Biochemist: A tyrosine sits one residue from the end of our target, riboflavin kinase from Staphylothermus marinus, and an antibody Fv is modelled against it.

The target is: MPIKLKGKIVSGLGVGAKYVQLYRGVFNKYLGIDPYPGTLNIDIGQDFFIYTKKLKAKIIPPPRKGLGCVLAYPGILMGIKIYVIKPCITNHGRNILEIISDKNLRKTLNLKDNDIVEIIIYDEEDYSYI

The starting Fv is: VH: QVQLQESGPGLVKPSETLSLTCTVSGFLSSNDNFHWVRQAPGKGLEWLGVIKVSGRPRYNTPFTSRLTISVDTSKNQFSLKLSSVTAADTAVYYCARSDFGALDHWGQGTLVTVSS VL: EIVLTQSPDFQSVTPKEKVTITCRASQSVYSLLHWYQQKPDQSPKLLIKHANILESGIPSRFSGSGSGTDFTLTINSLEAEDAATYYCQQALTGTITFGQGTKLEIK

Computed backbone of the complex, before any changes:
């Protein structure tokens, strides 16, 4: 079953754009998107790994030696296809979810810091049928 | 612009296999999902199953033992086979395409009657 | 299985009236609910996707609302051509169920 999460939009420090650019090729190859260079960051107020028992992420290999792999959880934000991305090697989840899309989500959806949004996160297999 | 058309025999004998084909015109994306939906005379819509262009189907639970959905990408065709039919399988059969769970394109439908 | 229950099953309505059709899901489908119109001897036609997004080419008198388990299709100022059967549909996990349908007739 997909999971609905509420979160508050928070500022990133610009690090998301650099990260997305480094991984652009593997995101294109393995997720089938040309990502907008940036992340939408959402504070869900709890540890995301509470939910990882129920979700099967797509594993994105590193784009080159010295970089890590990425877990990608497919989802929906206000009718738009998204991915929640996490490093593969992490010992603890965070409250902040980093979201990528082929769209500039803030501009496309007129979203601002402190707006409350709902996202729906899928198992990869179920997502392929919607 | 995607267009869908069902074809197949309109009459099938009880206990035999109902076989239909959906021909898709226009672009076929590997991410497209195609469905079979039927409607018995005077009744509502009943979903039968879905197939990805990549070839893996999912079926509505009551039909899992009798239903086969397949794809032939070289012909832009999707097929339905429903074995061991009875009068209860008499219906108009539709093929449809979904985009993000919504069925935005439908074929015109084909009536299949199961009768001796 | 997610069951969708529509209300009413049938409604006889006068042109220009506002019509409301409801759909209740047996469990939350979040906003992943869609509405279809089917005229006699025709294929269904998508009206509303994702609870409240009007499909391209559909008149603005049609609107949708709701989330979770309770959803509403509204026709503001009914026209004679709107006589049809209406269905709600969910695809939360990629498997589909339809509501039983609501038939609208013109008085």
């Amino acid at each position: 079953m997909p999971i609905k999460l509420k979160g508050k939009i928070v500022s990133g420090l610009g690090v998301g754009a650099k990260y997305v650019q480094l991984y652009r090729g593997v995101f294109n190859k393995y997720l089938g998107i040309d990502p907008y260079p940036g992340t939408l960051n959402i504070d869900i107020g709890q540890d995301f790994f509470i939910y990882t028992k129920k979700l099967k992420a797509k594993i994105i290999p590193p784009p080159r030696k010295g970089l890590g792999c990425v877990l990608a959880y497919p989802g929906i934000l206000m009718g738009i296809k998204i991915y929640v991305i996490k490093p593969c090697i992490t010992n603890h989840g965070r409250n902040i979810l980093e979201i990528i899309s082929d769209k500039n989500l803030r501009k496309t959806l007129n979203l601002k810091d402190n707006d409350i949004v709902e996202i729906i996160i899928y198992d990869e297999e179920d997502y392929s049928y919607i | 612009q995607v267009q869908l058309q069902e074809s197949g025999p309109g009459l099938v004998k009880p206990s035999e296999t109902l076989s239909l084909t959906c021909t898709v015109s226009g672009f076929l994306s590997s991410n497209d999902n195609f469905h079979w939906v039927r409607q018995a005379p005077g009744k509502g819509l009943e979903w039968l199953g879905v197939i990805k262009v990549s070839g893996r189907p999912r079926y509505n639970t009551p039909f899992t033992s009798r239903l086969t959905i397949s794809v032939d990408t070289s012909k832009n065709q999707f097929s339905l086979k429903l074995s061991s039919v009875t009068a209860a399988d008499t219906a108009v059969y539709y093929c449809a395409r979904s985009d993000f769970g919504a069925l935005d394109h439908w074929g015109q439908g084909t009536l299949v009657t199961v009768s001796s | 299985e997610i069951v969708l229950t529509q209300s009413p099953d049938f409604q006889s309505v006068t042109p220009k009236e506002k019509v409301t059709i409801t759909c209740r899901a047996s469990q939350s489908v979040y906003s992943l609910l869609h509405w279809y119109q089917q005229k006699p001897d025709q294929s269904p036609k998508l009206l509303i996707k994702h609870a409240n997004i009007l499909e391209s080419g559909i008149p603005s008198r049609f609107s949708g609302s709701g989330s979770g388990t309770d959803f509403t299709l509204t026709i503001n100022s009914l026209e004679a051509e709107d006589a049809a059967t209406y269905y709600c549909q969910q695809a939360l996990t990629g498997t589909i169920t339809f509501g039983q349908g609501t038939k609208l007739e013109i008085k």

What surrounds that tyrosine?

Structural biologist: Target Y129, in an acidic tail, meets heavy-chain CDR-H1 and CDR-H2. The light chain covers target P2, K4 and I120. All structures and binding effects here are computed, not measured. Numbering is sequential along each chain, and residues without a chain name are the target's.

Biochemist: The first trial combines heavy-chain K52S and F100Y with light-chain Y30F. The lysine touches S128 and Y129, and the phenylalanine I76, G79, K81 and I130. The tyrosine lies against P2, K4 and I120, hydrogen-bonding to the P2 backbone. What happens?

Structural biologist: Predicted binding is about unchanged, so the start remains the parent, our best design so far. Serine only grazes S128, the new tyrosine meets G79, I80 and K81, and light-chain F30 keeps its packing without the hydrogen bond. That bond seems dispensable.

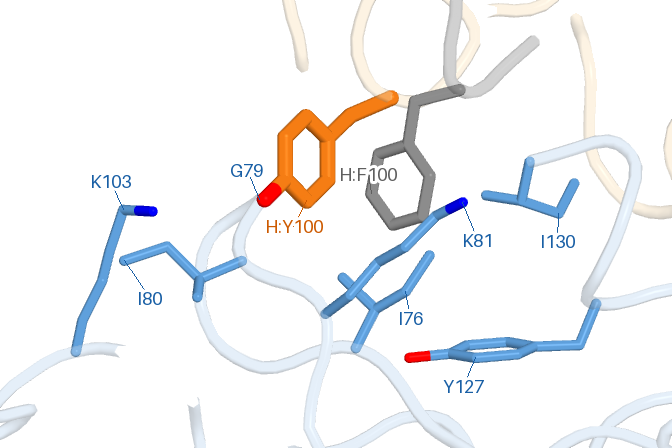
Heavy-chain F100Y, old side chain gray and new orange, with target residues including G79, I80 and K81 in blue. In every panel, a dashed line is a polar contact in that particular model; the description keeps to bonds found in a majority of the models.

Biochemist: What about light-chain Y30E and T93S, replacing that tyrosine and a threonine touching M1?

Structural biologist: A predicted loss. Glutamate forms a salt bridge with K4 but lies near E118, and serine only brushes P2 and D126. Charge repulsion may contribute, though neither mutation is isolated here.

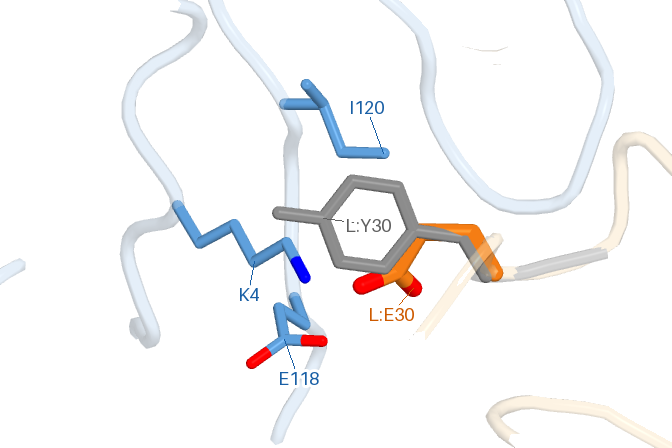
Light-chain Y30E near K4, E118 and I120, with the old binder laid onto the new pose.

Biochemist: And light-chain Y30I alone, removing the ring beside P2?

Structural biologist: It ranks lower. Isoleucine contacts K4, E118 and I120, but both it and light-chain L92 are off P2, and heavy-chain R58 loses E125. The disturbance seems to spread across the interface.

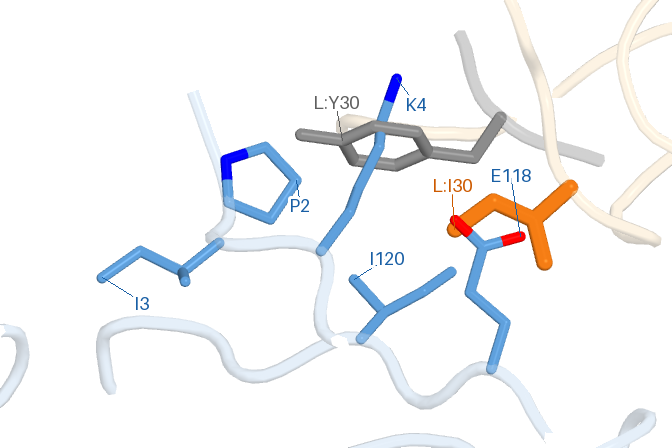
Light-chain Y30I beside P2, K4, E118 and I120.

Biochemist: Next are heavy-chain V50M and R58N. Both old residues touch Y129, and the arginine forms salt bridges with E125 and D126.

Structural biologist: The pair is predicted to diminish binding. Both replacements still reach Y129, but neutral asparagine loses the bridges, and heavy-chain K52 leaves S128 and Y129. Lost charge pairing is plausible, though methionine may share responsibility.

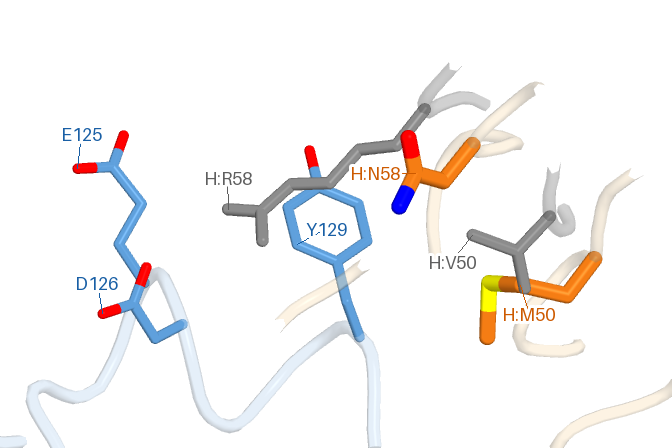
Heavy-chain R58N and V50M with E125, D126 and Y129.

Biochemist: How about heavy-chain S29G with light-chain Y30L and L32F? The serine has no steady contact, the tyrosine covers P2, K4 and I120, and the leucine meets I76 and I120.

Structural biologist: Predicted binding is reduced. The model cannot place this Fv reliably, so contacts offer no explanation.

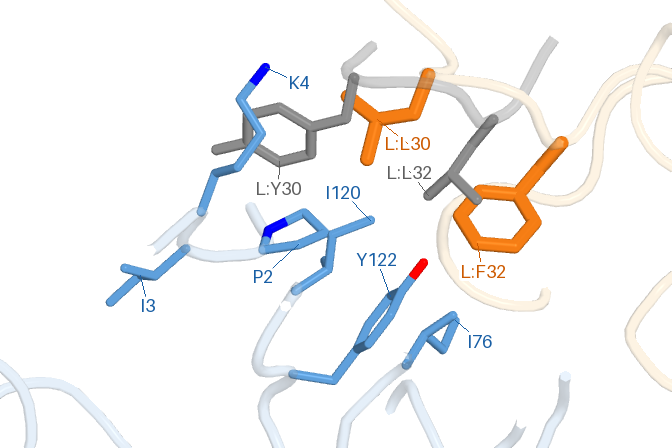
Light-chain Y30L and L32F with P2, K4, I76 and I120.

Biochemist: Suppose heavy-chain R58T joins light-chain Y30F, changing the partners of E125, D126 and P2?

Structural biologist: That brings a large predicted loss, with no dependable pose. The same phenylalanine was tolerated in the first combination, so suspicion falls on removing the arginine, without proof.

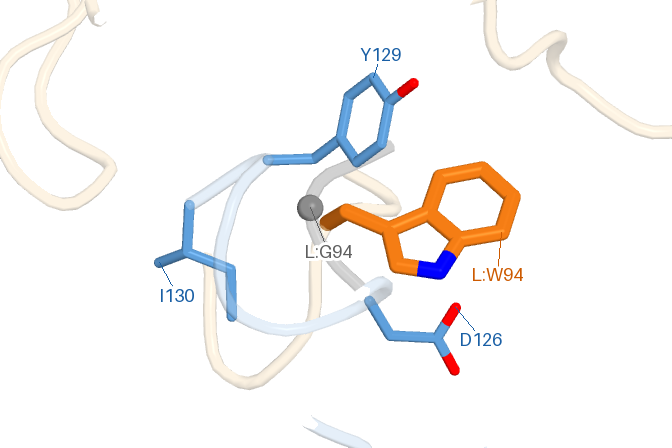
Light-chain G94W with D126, Y129 and I130.

Biochemist: Just before that pair in the run comes light-chain G94W, made on the same parent. The glycine only skims Y129 and I130. How does it fare?

Structural biologist: It is less likely to bind, by the model. Tryptophan reaches D126 and Y129, but heavy-chain N33, V50 and R58 lose contacts with S128, Y129 and E125, respectively. Its bulk probably crowds the heavy chain's hold on the tail.

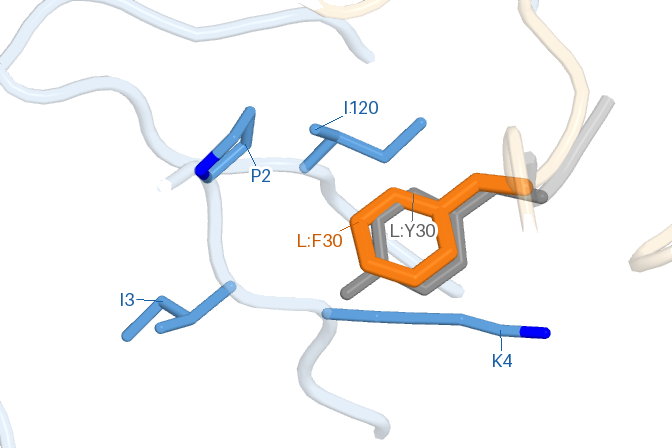
Light-chain Y30F with P2, K4 and I120.

Biochemist: What does light-chain T93W do, where threonine touches M1?

Structural biologist: It ranks lower. Tryptophan settles against P2, I120 and Y122, while light-chain Y30 leaves K4 and heavy-chain N33 loses its S128 bond. The large ring may gain contacts at other residues' expense.

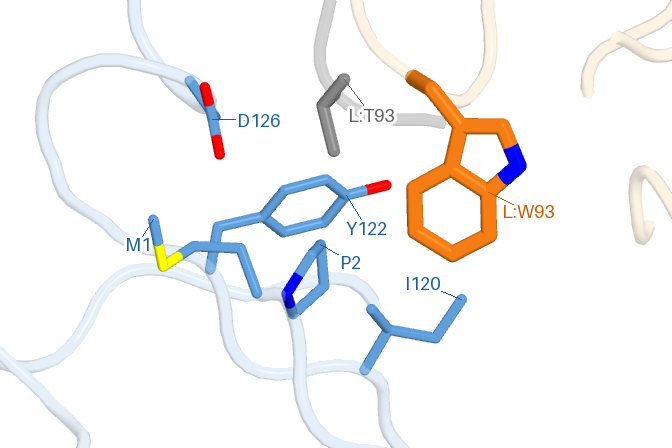
Light-chain T93W among M1, P2, I120 and Y122.

Biochemist: And light-chain T93S alone, at that same M1 contact?

Structural biologist: Predicted binding holds about level, and the parent stays. Serine only brushes M1, P2 and I130, suggesting the threonine's packing matters little. Heavy-chain R58 loses E125 here too, so that bridge alone is unlikely to explain earlier losses.

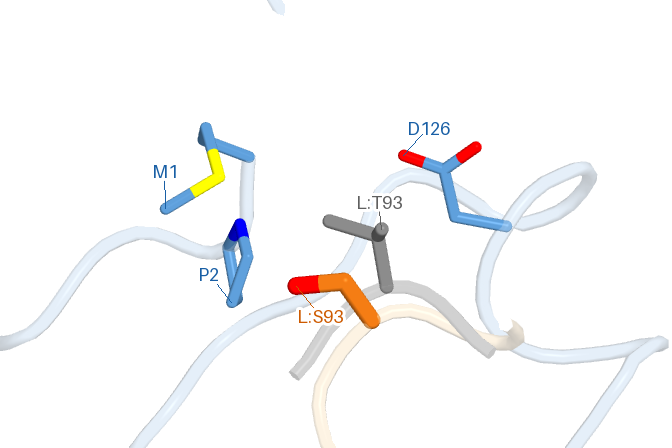
Light-chain T93S near M1, P2 and D126.

Biochemist: Now heavy-chain R56K with light-chain Y30V. The arginine's backbone hydrogen-bonds to Y129, and the tyrosine rests on P2, K4 and I120.

Structural biologist: A large predicted gain makes this the new parent. Lysine keeps the backbone bond and adds a salt bridge to E125. Valine fits against K4, E118 and I120, while the light-chain S28 backbone bonds to K4. Better charge pairing and a compact fit could both help; this trial cannot separate them.

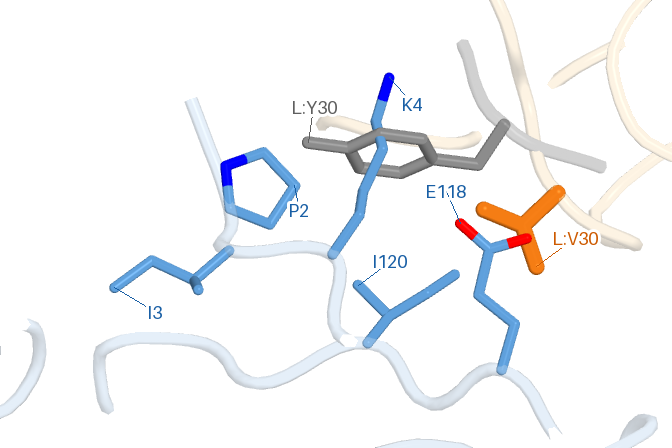
Light-chain Y30V beside K4, E118 and I120.

Biochemist: What if light-chain V30Y restores the tyrosine, alongside light-chain A91Y? Valine has those three neighbours, and alanine hardly reaches I130.

Structural biologist: It ranks about the same, so neither is kept. Light-chain Y30 regains the P2 bond, and light-chain Y91 meets I130 as heavy-chain F100 leaves it. This hints that the lysine drives much of the previous gain, though the second mutation clouds the comparison.

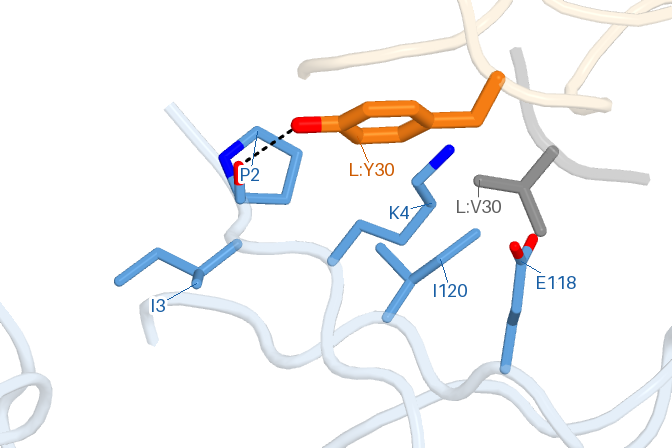
Light-chain V30Y with P2, K4, E118 and I120.

Biochemist: Heavy-chain F100I replaces a ring touching I76, G79, I80, K81, Y127 and I130 in this parent. The result?

Structural biologist: It is predicted to boost binding and is carried forward. Isoleucine retains only the K81 packing, and light-chain L32 loses I76. The contacts don't explain this gain.

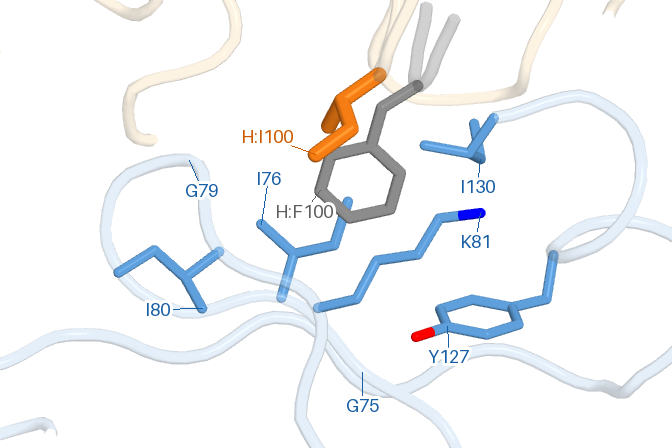
Heavy-chain F100I among I76, G79, K81, Y127 and I130.

Biochemist: Then light-chain V30I, adding one carbon beside K4, E118 and I120?

Structural biologist: Predicted binding is reduced. Isoleucine keeps only I120, and light-chain S28 loses its K4 bond. Since the larger tyrosine is tolerated, shape probably matters more than size.

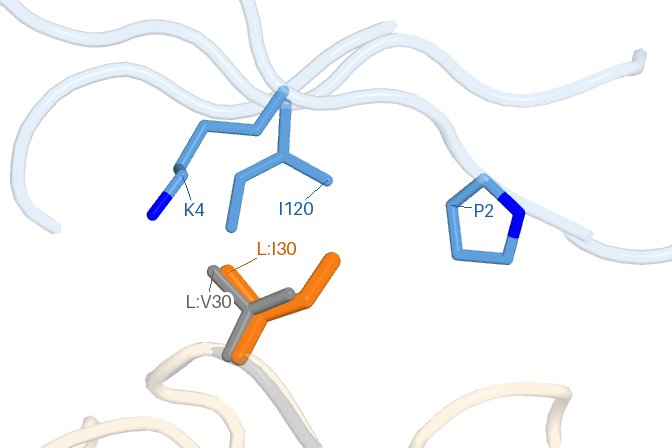
Light-chain V30I near P2, K4 and I120, with the old binder laid onto the new pose.

Biochemist: Consider light-chain S31Q, A91G and G94P. The old contacts are all faint: serine with M78 and G79, alanine with I130, glycine with Y129 and I130.

Structural biologist: Predicted binding is improved, and all three enter the parent. Proline lies against D126 and Y129, the other two remain peripheral, and heavy-chain N33 gains a bond to the Y129 backbone. Proline may fill this space without tryptophan's crowding, but no variant isolates it.

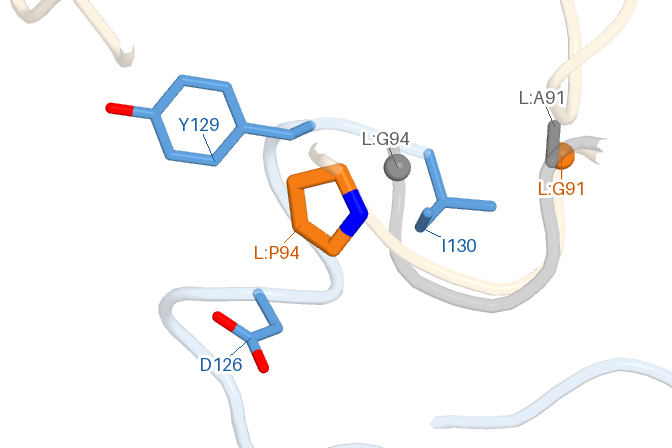
Light-chain G94P and A91G with D126, Y129 and I130.

Biochemist: What about heavy-chain P57N and R58D with light-chain L92F? Proline grazes Y129, arginine pairs with E125 and D126, and leucine touches P2 and I120 while its backbone bonds to Y122.

Structural biologist: The combination ranks lower. Asparagine gains a backbone bond to Y129 and phenylalanine adds K4, but aspartate keeps only the Y129 packing. An acid facing an acidic tail is the likeliest cause, though it is not tested alone.

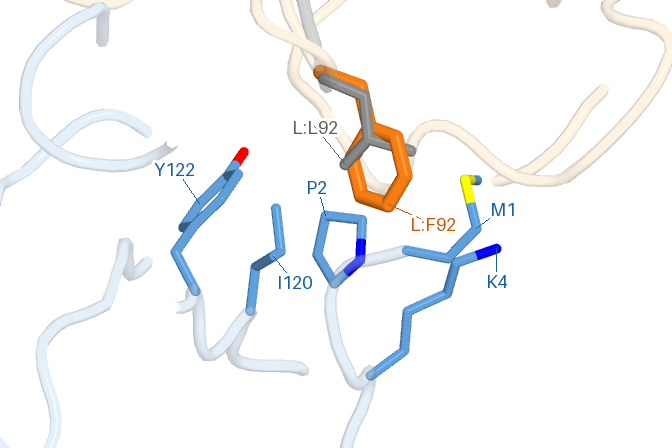
Light-chain L92F beside P2, K4, I120 and Y122.

Biochemist: Which design is best overall?

Structural biologist: The one carrying heavy-chain R56K and F100I with light-chain Y30V, S31Q, A91G and G94P. It ranks far higher than the start, with a confidently predicted interface.

Its sequence is: VH: QVQLQESGPGLVKPSETLSLTCTVSGFLSSNDNFHWVRQAPGKGLEWLGVIKVSGKPRYNTPFTSRLTISVDTSKNQFSLKLSSVTAADTAVYYCARSDIGALDHWGQGTLVTVSS VL: EIVLTQSPDFQSVTPKEKVTITCRASQSVVQLLHWYQQKPDQSPKLLIKHANILESGIPSRFSGSGSGTDFTLTINSLEAEDAATYYCQQGLTPTITFGQGTKLEIK

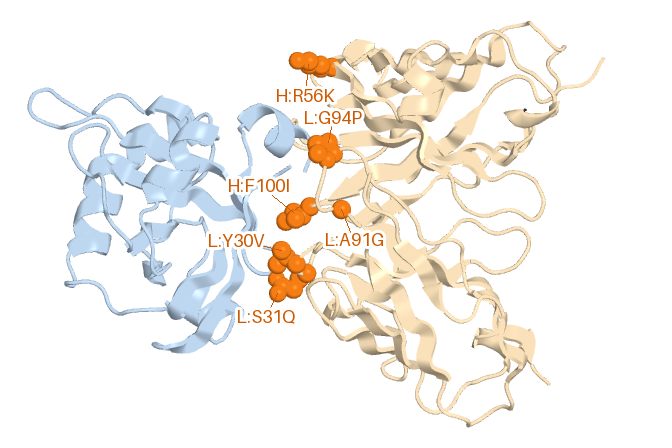
The whole final complex, target pale blue and binder pale orange, with side chains that differ from the start as orange spheres.

Biochemist: So what does this target want?

Structural biologist: The predictions favor positive charge facing E125 and D126, from heavy-chain K56 and R58, with heavy-chain N33, V50 and K52 and light-chain P94 gathered around Y129. They prefer isoleucine to phenylalanine at heavy-chain 100, beside K81. Near K4 and I120, they favor valine or tyrosine at light-chain 30, with light-chain L32 and L92 supplying nonpolar packing.

They argue against isoleucine, and probably glutamate, at light-chain 30, and against tryptophan at light-chain 93 or 94. Every combination that replaces heavy-chain R58 ranks lower, so they favor keeping that arginine.